Shaping a minibinder against a viral CYTH domain-containing protein

The starting design is a 66-residue minibinder with three helices, the first of which lies across the strands and loops of a viral CYTH domain-containing protein. All structures and binding outcomes here come from computation, and none has been measured.

Target sequence: MQIKKITDINGRVTYKVDRAEILFRNFAGAEGRYNAKGKRNFNLKLDKDSAKMLEEDGFNVRYLQPREEGDEPLPILKINVNMESNRPPLVEYKNDHGIKQLDENTIIKLDDADFKELHIEFSPYHREDTTTAWANKIQAVVEEDEFESRFYDVPDSSANTMTFARVNKHEDE

Starting binder sequence: QSSEEFLRYQLEIWDLLDEYPIPRNEQEERARQQLFALKDKLQRGEPLTEAEQRQLDEIERFLRRR

Predicted structure:
């Protein structure tokens, strides 16, 4: 993975993660013993340098101990996804047949996807002494099930026109 | 207990501890102490027994009702 911290001209911080690996995804917001209904999230796996940077920036990085004795702790960060905001994250789904944008009804496709590549952009939400992470952009390159038809339309160039992110999704929580 | 479940229990315990950081009464304080004990066991590489898995479920339900 590669992670870059980017500060724009207005002082807004964004983190771009190339070739992300994730755990315990719940893009559908399914209720379970681990998740309240409607809460969409996943856990980003971190290397040591990224974990240190994110902790210094105030994020709640967690260290999971693998079961195998002698294995190194696994740093992770929960990334929250708000598809119900007035500016939801841009979610792109690419397979061998084209690219489409996912919405709150179709993002469930990522829960069972086999990622060839996954790229994540997220921003901090600061509140007193806590900082949470919220997805701005998710770009998934996936392996398709062989039974999937070619019913996907090729998305327009909306990802290439780059909607200027005036981010209001952090305030929905 | 699979390797994935082993990591999942640790994450669940940390979510509960972070979501309910300040106990409001003795029952919540005891629930937090039990969460720390379960987490410590997992951190030593020891999987949760079925009874301990049920204990975690009960703690989770108790705290989420708050």
């Amino acid at each position: 993975m590669q992670i870059k911290k980017i500060t724009d001209i207005n002082g807004r911080v964004t983190y771009k993660v190339d070739r992300a690996e994730i755990l315990f995804r719940n893009f559908a917001g399914a209720e379970g013993r681990y998740n309240a209904k409607g809460k969409r999230n996943f856990n980003l796996k971190l290397d040591k340098d990224s974990a240190k940077m994110l902790e210094e920036d105030g994020f709640n990085v967690r260290y999971l101990q693998p079961r195998e004795e002698g294995d190194e702790p696994l740093p992770i960060l929960k990334i929250n996804v708000n598809m119900e905001s007035n500016r939801p994250p841009l979610v792109e789904y690419k397979n061998d047949h084209g690219i489409k944008q996912l919405d709150e009804n179709t993002i469930i496709k990522l829960d069972d996807a086999d990622f060839k590549e996954l790229h994540i952009e997220f921003s901090p939400y600061h509140r007193e002494d806590t900082t949470t992470a919220w997805a701005n952009k998710i770009q998934a390159v996936v392996e398709e099930d062989e039974f999937e038809s070619r019913f996907y339309d090729v998305p327009d160039s909306s990802a290439n026109t780059m909607t200027f992110a005036r981010v209001n999704k952090h305030e929905d929580e | 207990q699979s390797s994935e479940e082993f990591l999942r229990y640790q994450l669940e315990i940390w979510d509960l501890l972070d979501e309910y950081p300040i106990p409001r009464n003795e029952q919540e304080e005891r629930a937090r102490q039990q969460l720390f004990a379960l987490k410590d066991k997992l951190q030593r590489g020891e999987p949760l027994t079925e009874a301990e898995q049920r204990q975690l479920d009960e703690i989770e339900r108790f705290l989420r009702r708050r």

Along helix 1, binder E4, L7, R8 and L11 gather around target F24. Binder F6 rests against target P66 and R67, and binder Q10 hydrogen-bonds to the backbone of target Q65. Binder D15 and D18 form salt bridges with target R62, D15 also reaching target K78, while binder E12 and D57 pair with target R33. Each variant is compared with the baseline, the best design up to that point.

The first variant combines F6T/L11M in helix 1, and predicted affinity falls. Threonine keeps target R67 but loses P66, while methionine keeps target F24 but loses R62. Either loss could matter, and the starting design remains the baseline.

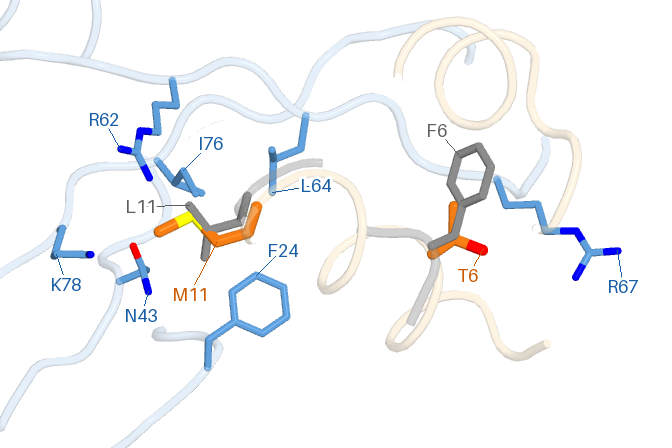
F6T/L11M near target F24, R62 and R67, with old side chains gray, new ones orange and target residues blue. The close-ups each come from a single predicted structure, whose polar contacts are dashed; the discussion ignores those that don't recur across predictions.

With E12I/G45R, predicted affinity increases. In helix 1, isoleucine gives up a salt bridge to target R33 but stays against target Y34. In a binder loop, arginine replaces a glycine that only grazed target R67, lying along target Q65, R67 and E69 and hydrogen-bonding to the P66 backbone. Both the nonpolar contact with tyrosine and the longer reach may help, and the pair enters the baseline.

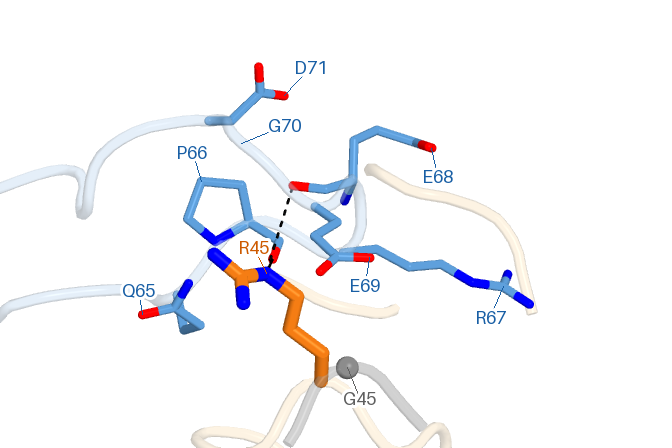
G45R beside the target loop from Q65 to D71.

L11S/L56W underperforms in silico and is dropped. Binder L11 touches target F24, N43 and I76 in this baseline, whereas serine reaches only F24, and binder L7 loses that ring. The tryptophan in helix 3 gains contact with target R33 and Y34, but the pair as a whole does not benefit.

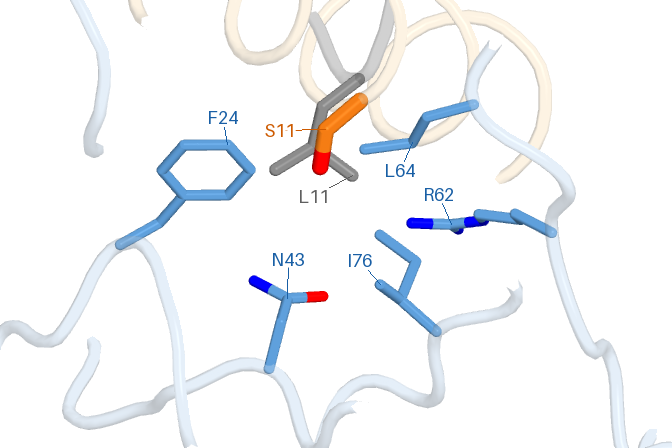
L11S with target F24, N43, R62, L64 and I76.

For E4Y/L7F, both in helix 1, computed binding goes down. Tyrosine meets target F24 as glutamate did, and phenylalanine adds target Q65, P66 and L74 to the leucine's contacts. The wider contact does not explain the decline, and the baseline stands.

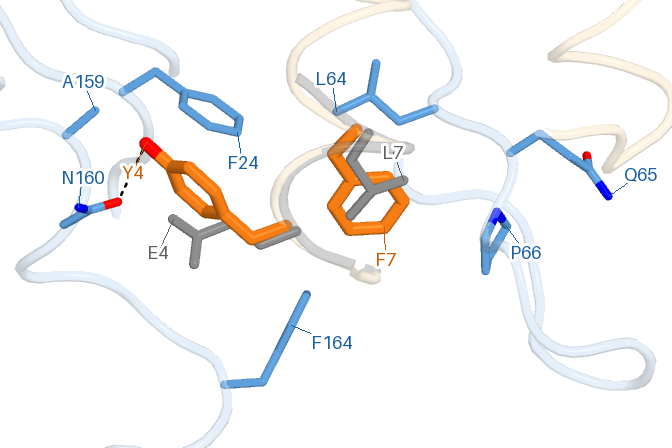
E4Y/L7F near target F24, L64, Q65 and P66, with the old binder laid onto the new pose.

R8Q leaves predicted affinity essentially unchanged and is not kept. Both side chains lie against target F24 from helix 1, so the positive charge seems dispensable.

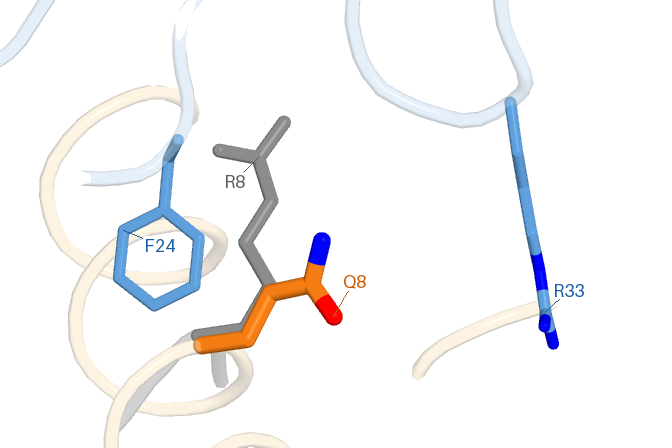
R8Q with target F24 and R33.

Predicted affinity falls sharply with Y9R/Q10N in helix 1. Binder Y9 lies against target R33 and hydrogen-bonds to it, whereas arginine finds no lasting partner, perhaps because like charges repel. The shorter asparagine keeps the backbone hydrogen bond to target Q65 but loses the packing there. Both mutations are discarded.

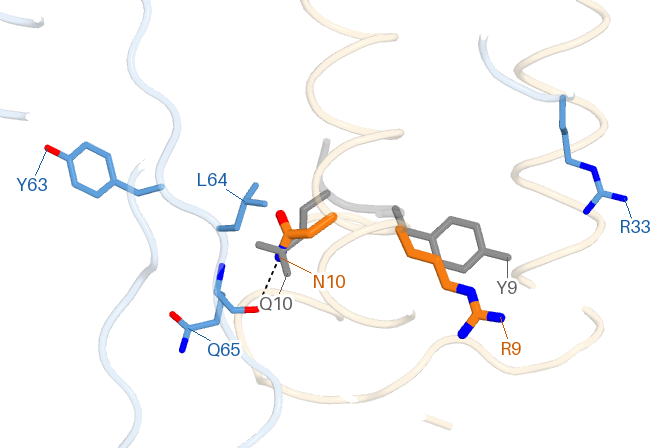
Y9R/Q10N with target R33, Y63, L64 and Q65.

W14Y, further along helix 1, outperforms the baseline in silico. Tryptophan rests on target R62 alone in this baseline, while tyrosine also reaches target L64 and hydrogen-bonds to the Y63 backbone. The smaller, hydroxyl-bearing ring appears to fit this strand better, and it is carried forward.

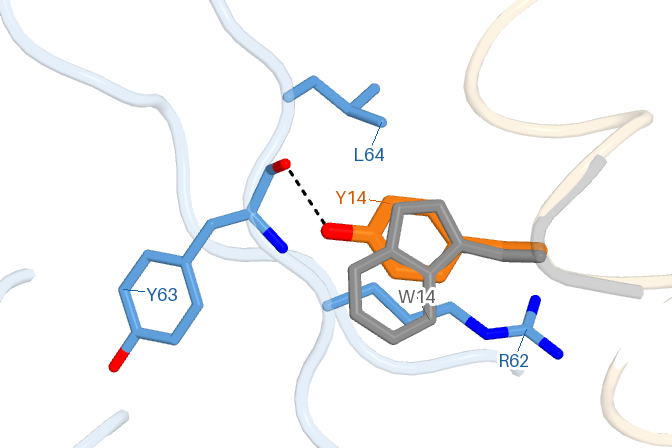
W14Y against target R62, Y63 and L64.

The loop mutation I22K makes no appreciable difference to computed binding. Neither residue engages the target consistently, and although binder P47 loses target R67, the ranking holds. Isoleucine stays.

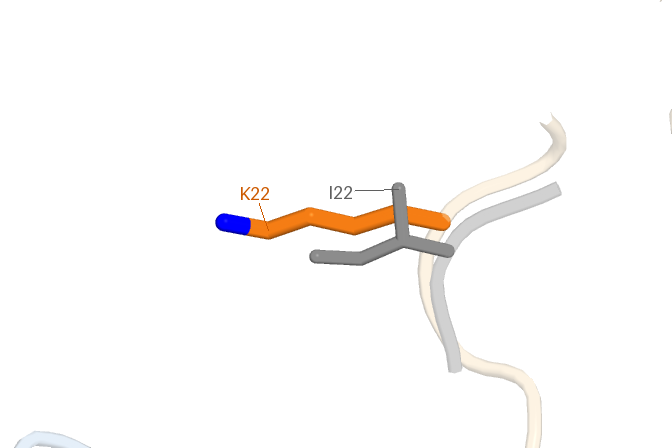
I22K, with no target residue close enough to be drawn.

With F6L/R64K, predicted affinity decreases, so neither is kept. Like threonine before it, leucine at binder position 6 retains target R67 but loses P66, and binder P47 also slips off R67. The lysine in helix 3 only brushes the target, as the arginine did. Suspicion falls on the missing aromatic ring, since such rings pack well against proline.

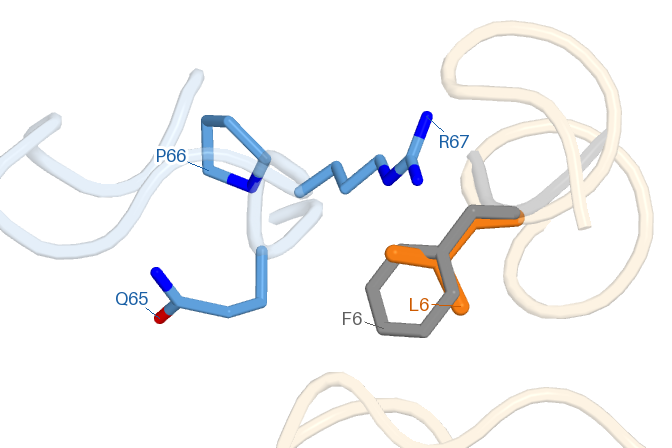
F6L beside target Q65, P66 and R67.

Next comes L11A/K39L, and predicted affinity rises. Alanine keeps target F24 but gives up N43, and binder position 39, in helix 2, has no stable target contact before or after. Binder L56 settles against target Y34, while binder E4 and L7 lose their packing with target F24 and binder D15 loses its bridge to target R62. These contacts do not readily explain the gain, which cannot be assigned to either mutation. Both join the baseline.

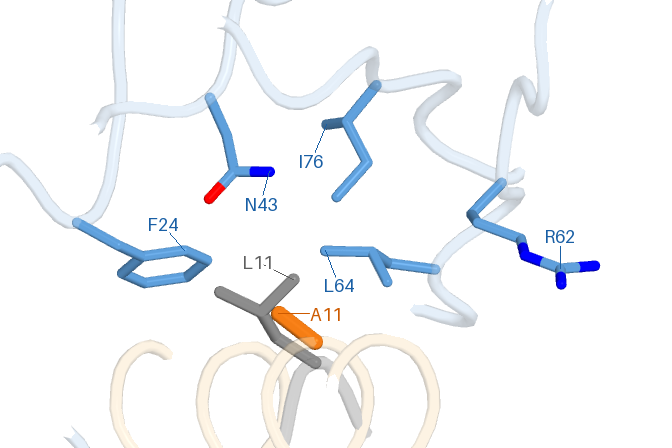
L11A with target F24, N43, R62, L64 and I76.

E4Y/R8Q holds computed binding level. Where glutamate now scarcely reaches target F24, tyrosine lies against it and hydrogen-bonds to its backbone, and glutamine preserves the arginine's contact with that ring. The additions bring no evident benefit and are not adopted.

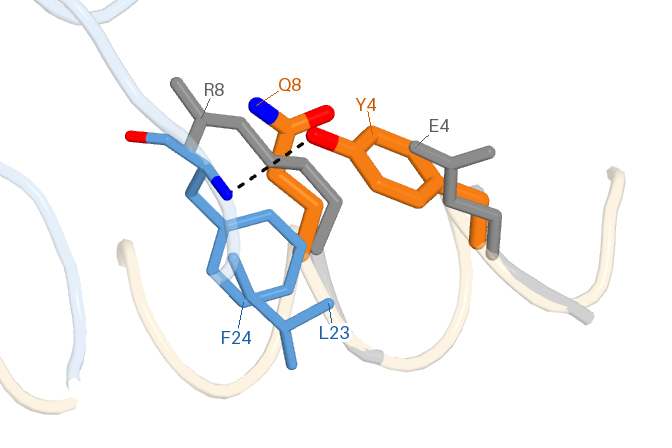
E4Y/R8Q near target L23 and F24.

For R8Q/P47D, predicted affinity stays about the same, as does the baseline. Glutamine again meets target F24, and the loop aspartate replaces proline's packing against target R67 with a salt bridge. Binder D18 loses its hydrogen bond to target N60, which may offset any gain.

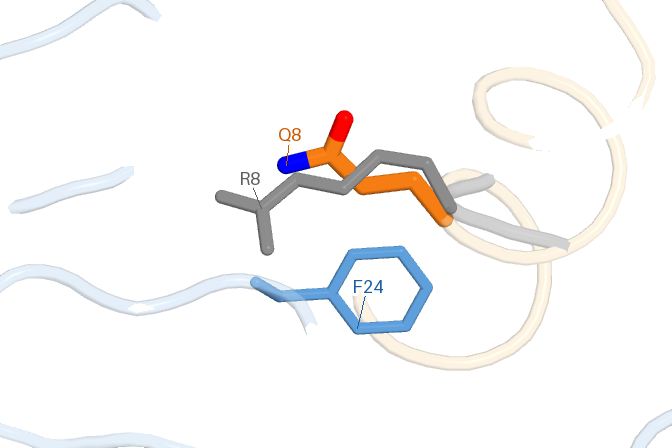
R8Q beside target F24.

I12E/R45G restores two starting residues, and computed binding goes down. Glutamate still touches target Y34, but glycine abandons target Q65, R67 and E69. Binder Q10, D18 and E60 also lose contacts. This supports keeping binder I12 and R45, without separating their contributions.

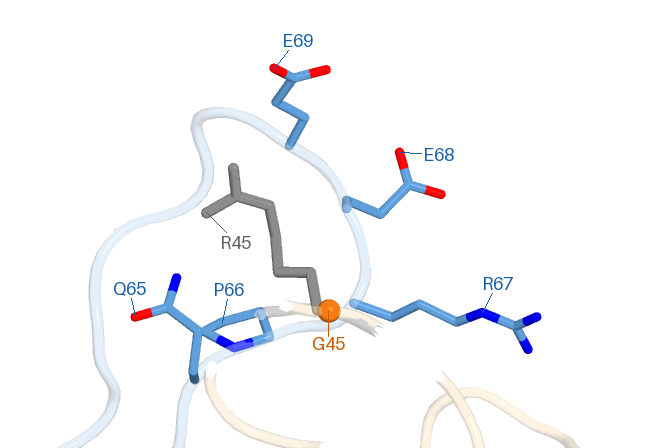
R45G beside the target loop from Q65 to E69.

On its own, E4Y leaves predicted affinity steady and is set aside. Tyrosine reaches target F24 and D172, to no apparent advantage. This points to L7F as the likelier liability in the earlier E4Y/L7F pair, although the baseline has since changed.

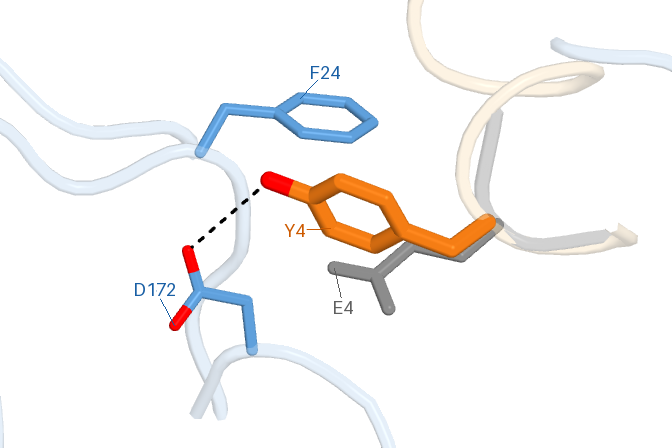
E4Y with target F24 and D172.

E4Y/R54Q performs on a par with the baseline in silico and does not replace it. Tyrosine again lies against target F24, and binder position 54, in helix 3, stays clear of the target with either side chain.

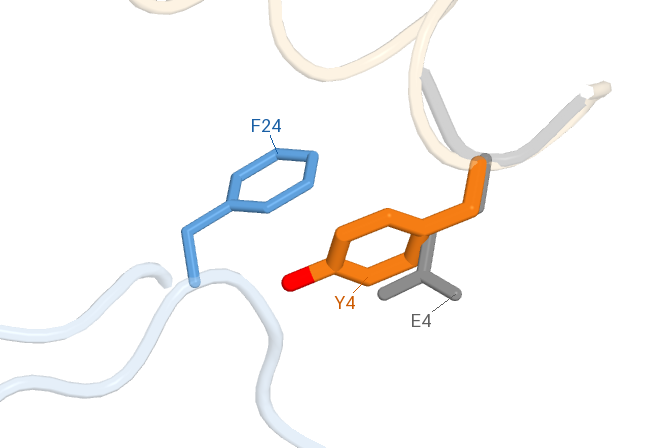
E4Y beside target F24.

With F6L/L56K, predicted affinity decreases steeply, and the variant is rejected. Leucine again loses target P66, and lysine fails to keep binder L56's contact with target Y34. The binder moves on the target, losing the Q1 and R45 contacts with target R67 and the Q43 hydrogen bond to target Y63, and binder R44 approaches the like-charged R67. The decline exceeds that of F6L/R64K, suggesting that lysine is a poor substitute for the nonpolar side chain beside Y34.

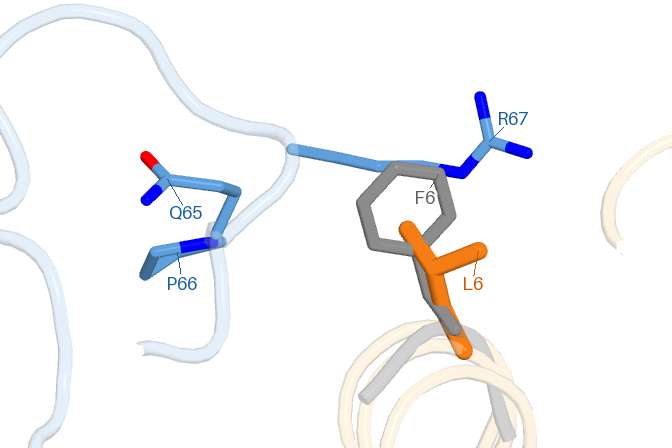
F6L near target Q65, P66 and R67.

D57E/R64L, in helix 3, has little effect on computed binding. Glutamate preserves the salt bridge to target R33 and contact with target Y34, though not the aspartate's hydrogen bond to Y34, and binder E60 gains one to that residue's backbone. Binder position 64 remains uninvolved. Either acid seems to serve, and the baseline is retained.

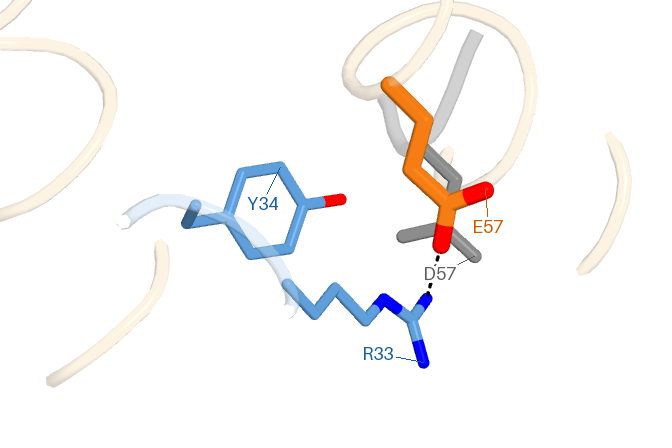
D57E with target R33 and Y34.

Q1M, at the binder's N-terminus, leaves predicted affinity much as it was and is not carried forward. The hydrogen bond to target R67 comes from the binder's backbone, which methionine supplies equally well.

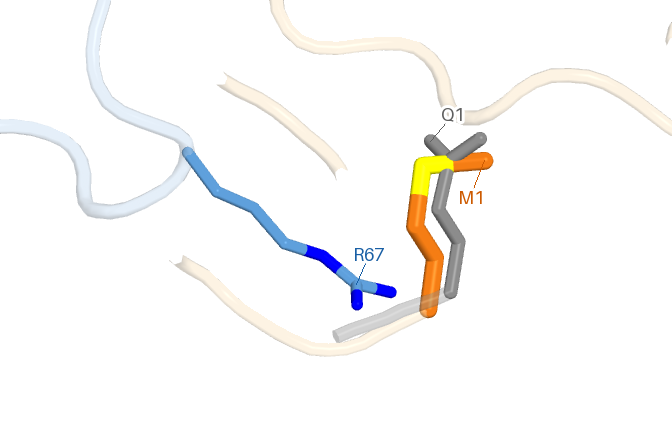
Q1M beside target R67.

The best design overall carries L11A/E12I/W14Y/K39L/G45R. Its predicted affinity is far higher than that of the starting design, and its interface is modelled with confidence.

Final binder sequence: QSSEEFLRYQAIIYDLLDEYPIPRNEQEERARQQLFALLDKLQRREPLTEAEQRQLDEIERFLRRR

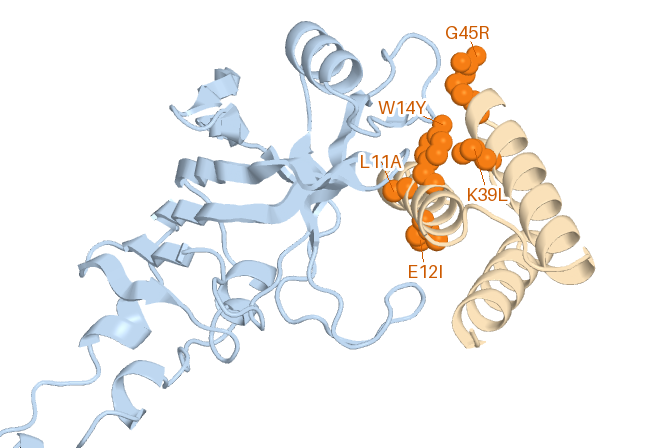
The whole final complex, with the target pale blue, the binder pale orange and side chains that differ from the start as orange spheres.

The predictions favor a binder that covers the target's R62 to E69 stretch while holding the R33 and Y34 loop. Along the first, they favor an aromatic ring at binder position 6 against target P66, glutamine at 10 against target Q65, and arginine at 45 along the loop. Tyrosine at 14 is the one gain traced to a single mutation, and it keeps target R62 and L64 in the final model, though its backbone hydrogen bond does not persist. Acids at binder positions 15 and 18 complement target K78 and R62.

At the second site, the favored design sets binder Y9, I12 and L56 against target Y34, with an acid at 57 for target R33. Beside target F24, alanine at binder position 11 suffices when accompanied by K39L, and the substitutions tried at 4 and 8 add no predicted affinity.

The changes to avoid, all judged within pairs, are removing the ring at binder position 6, enlarging L7 to phenylalanine, shortening Q10, placing a positive charge at 9 or 56, and putting tryptophan at 56 or methionine or serine at 11. Extra contacts alone do not reliably raise predicted affinity against this target.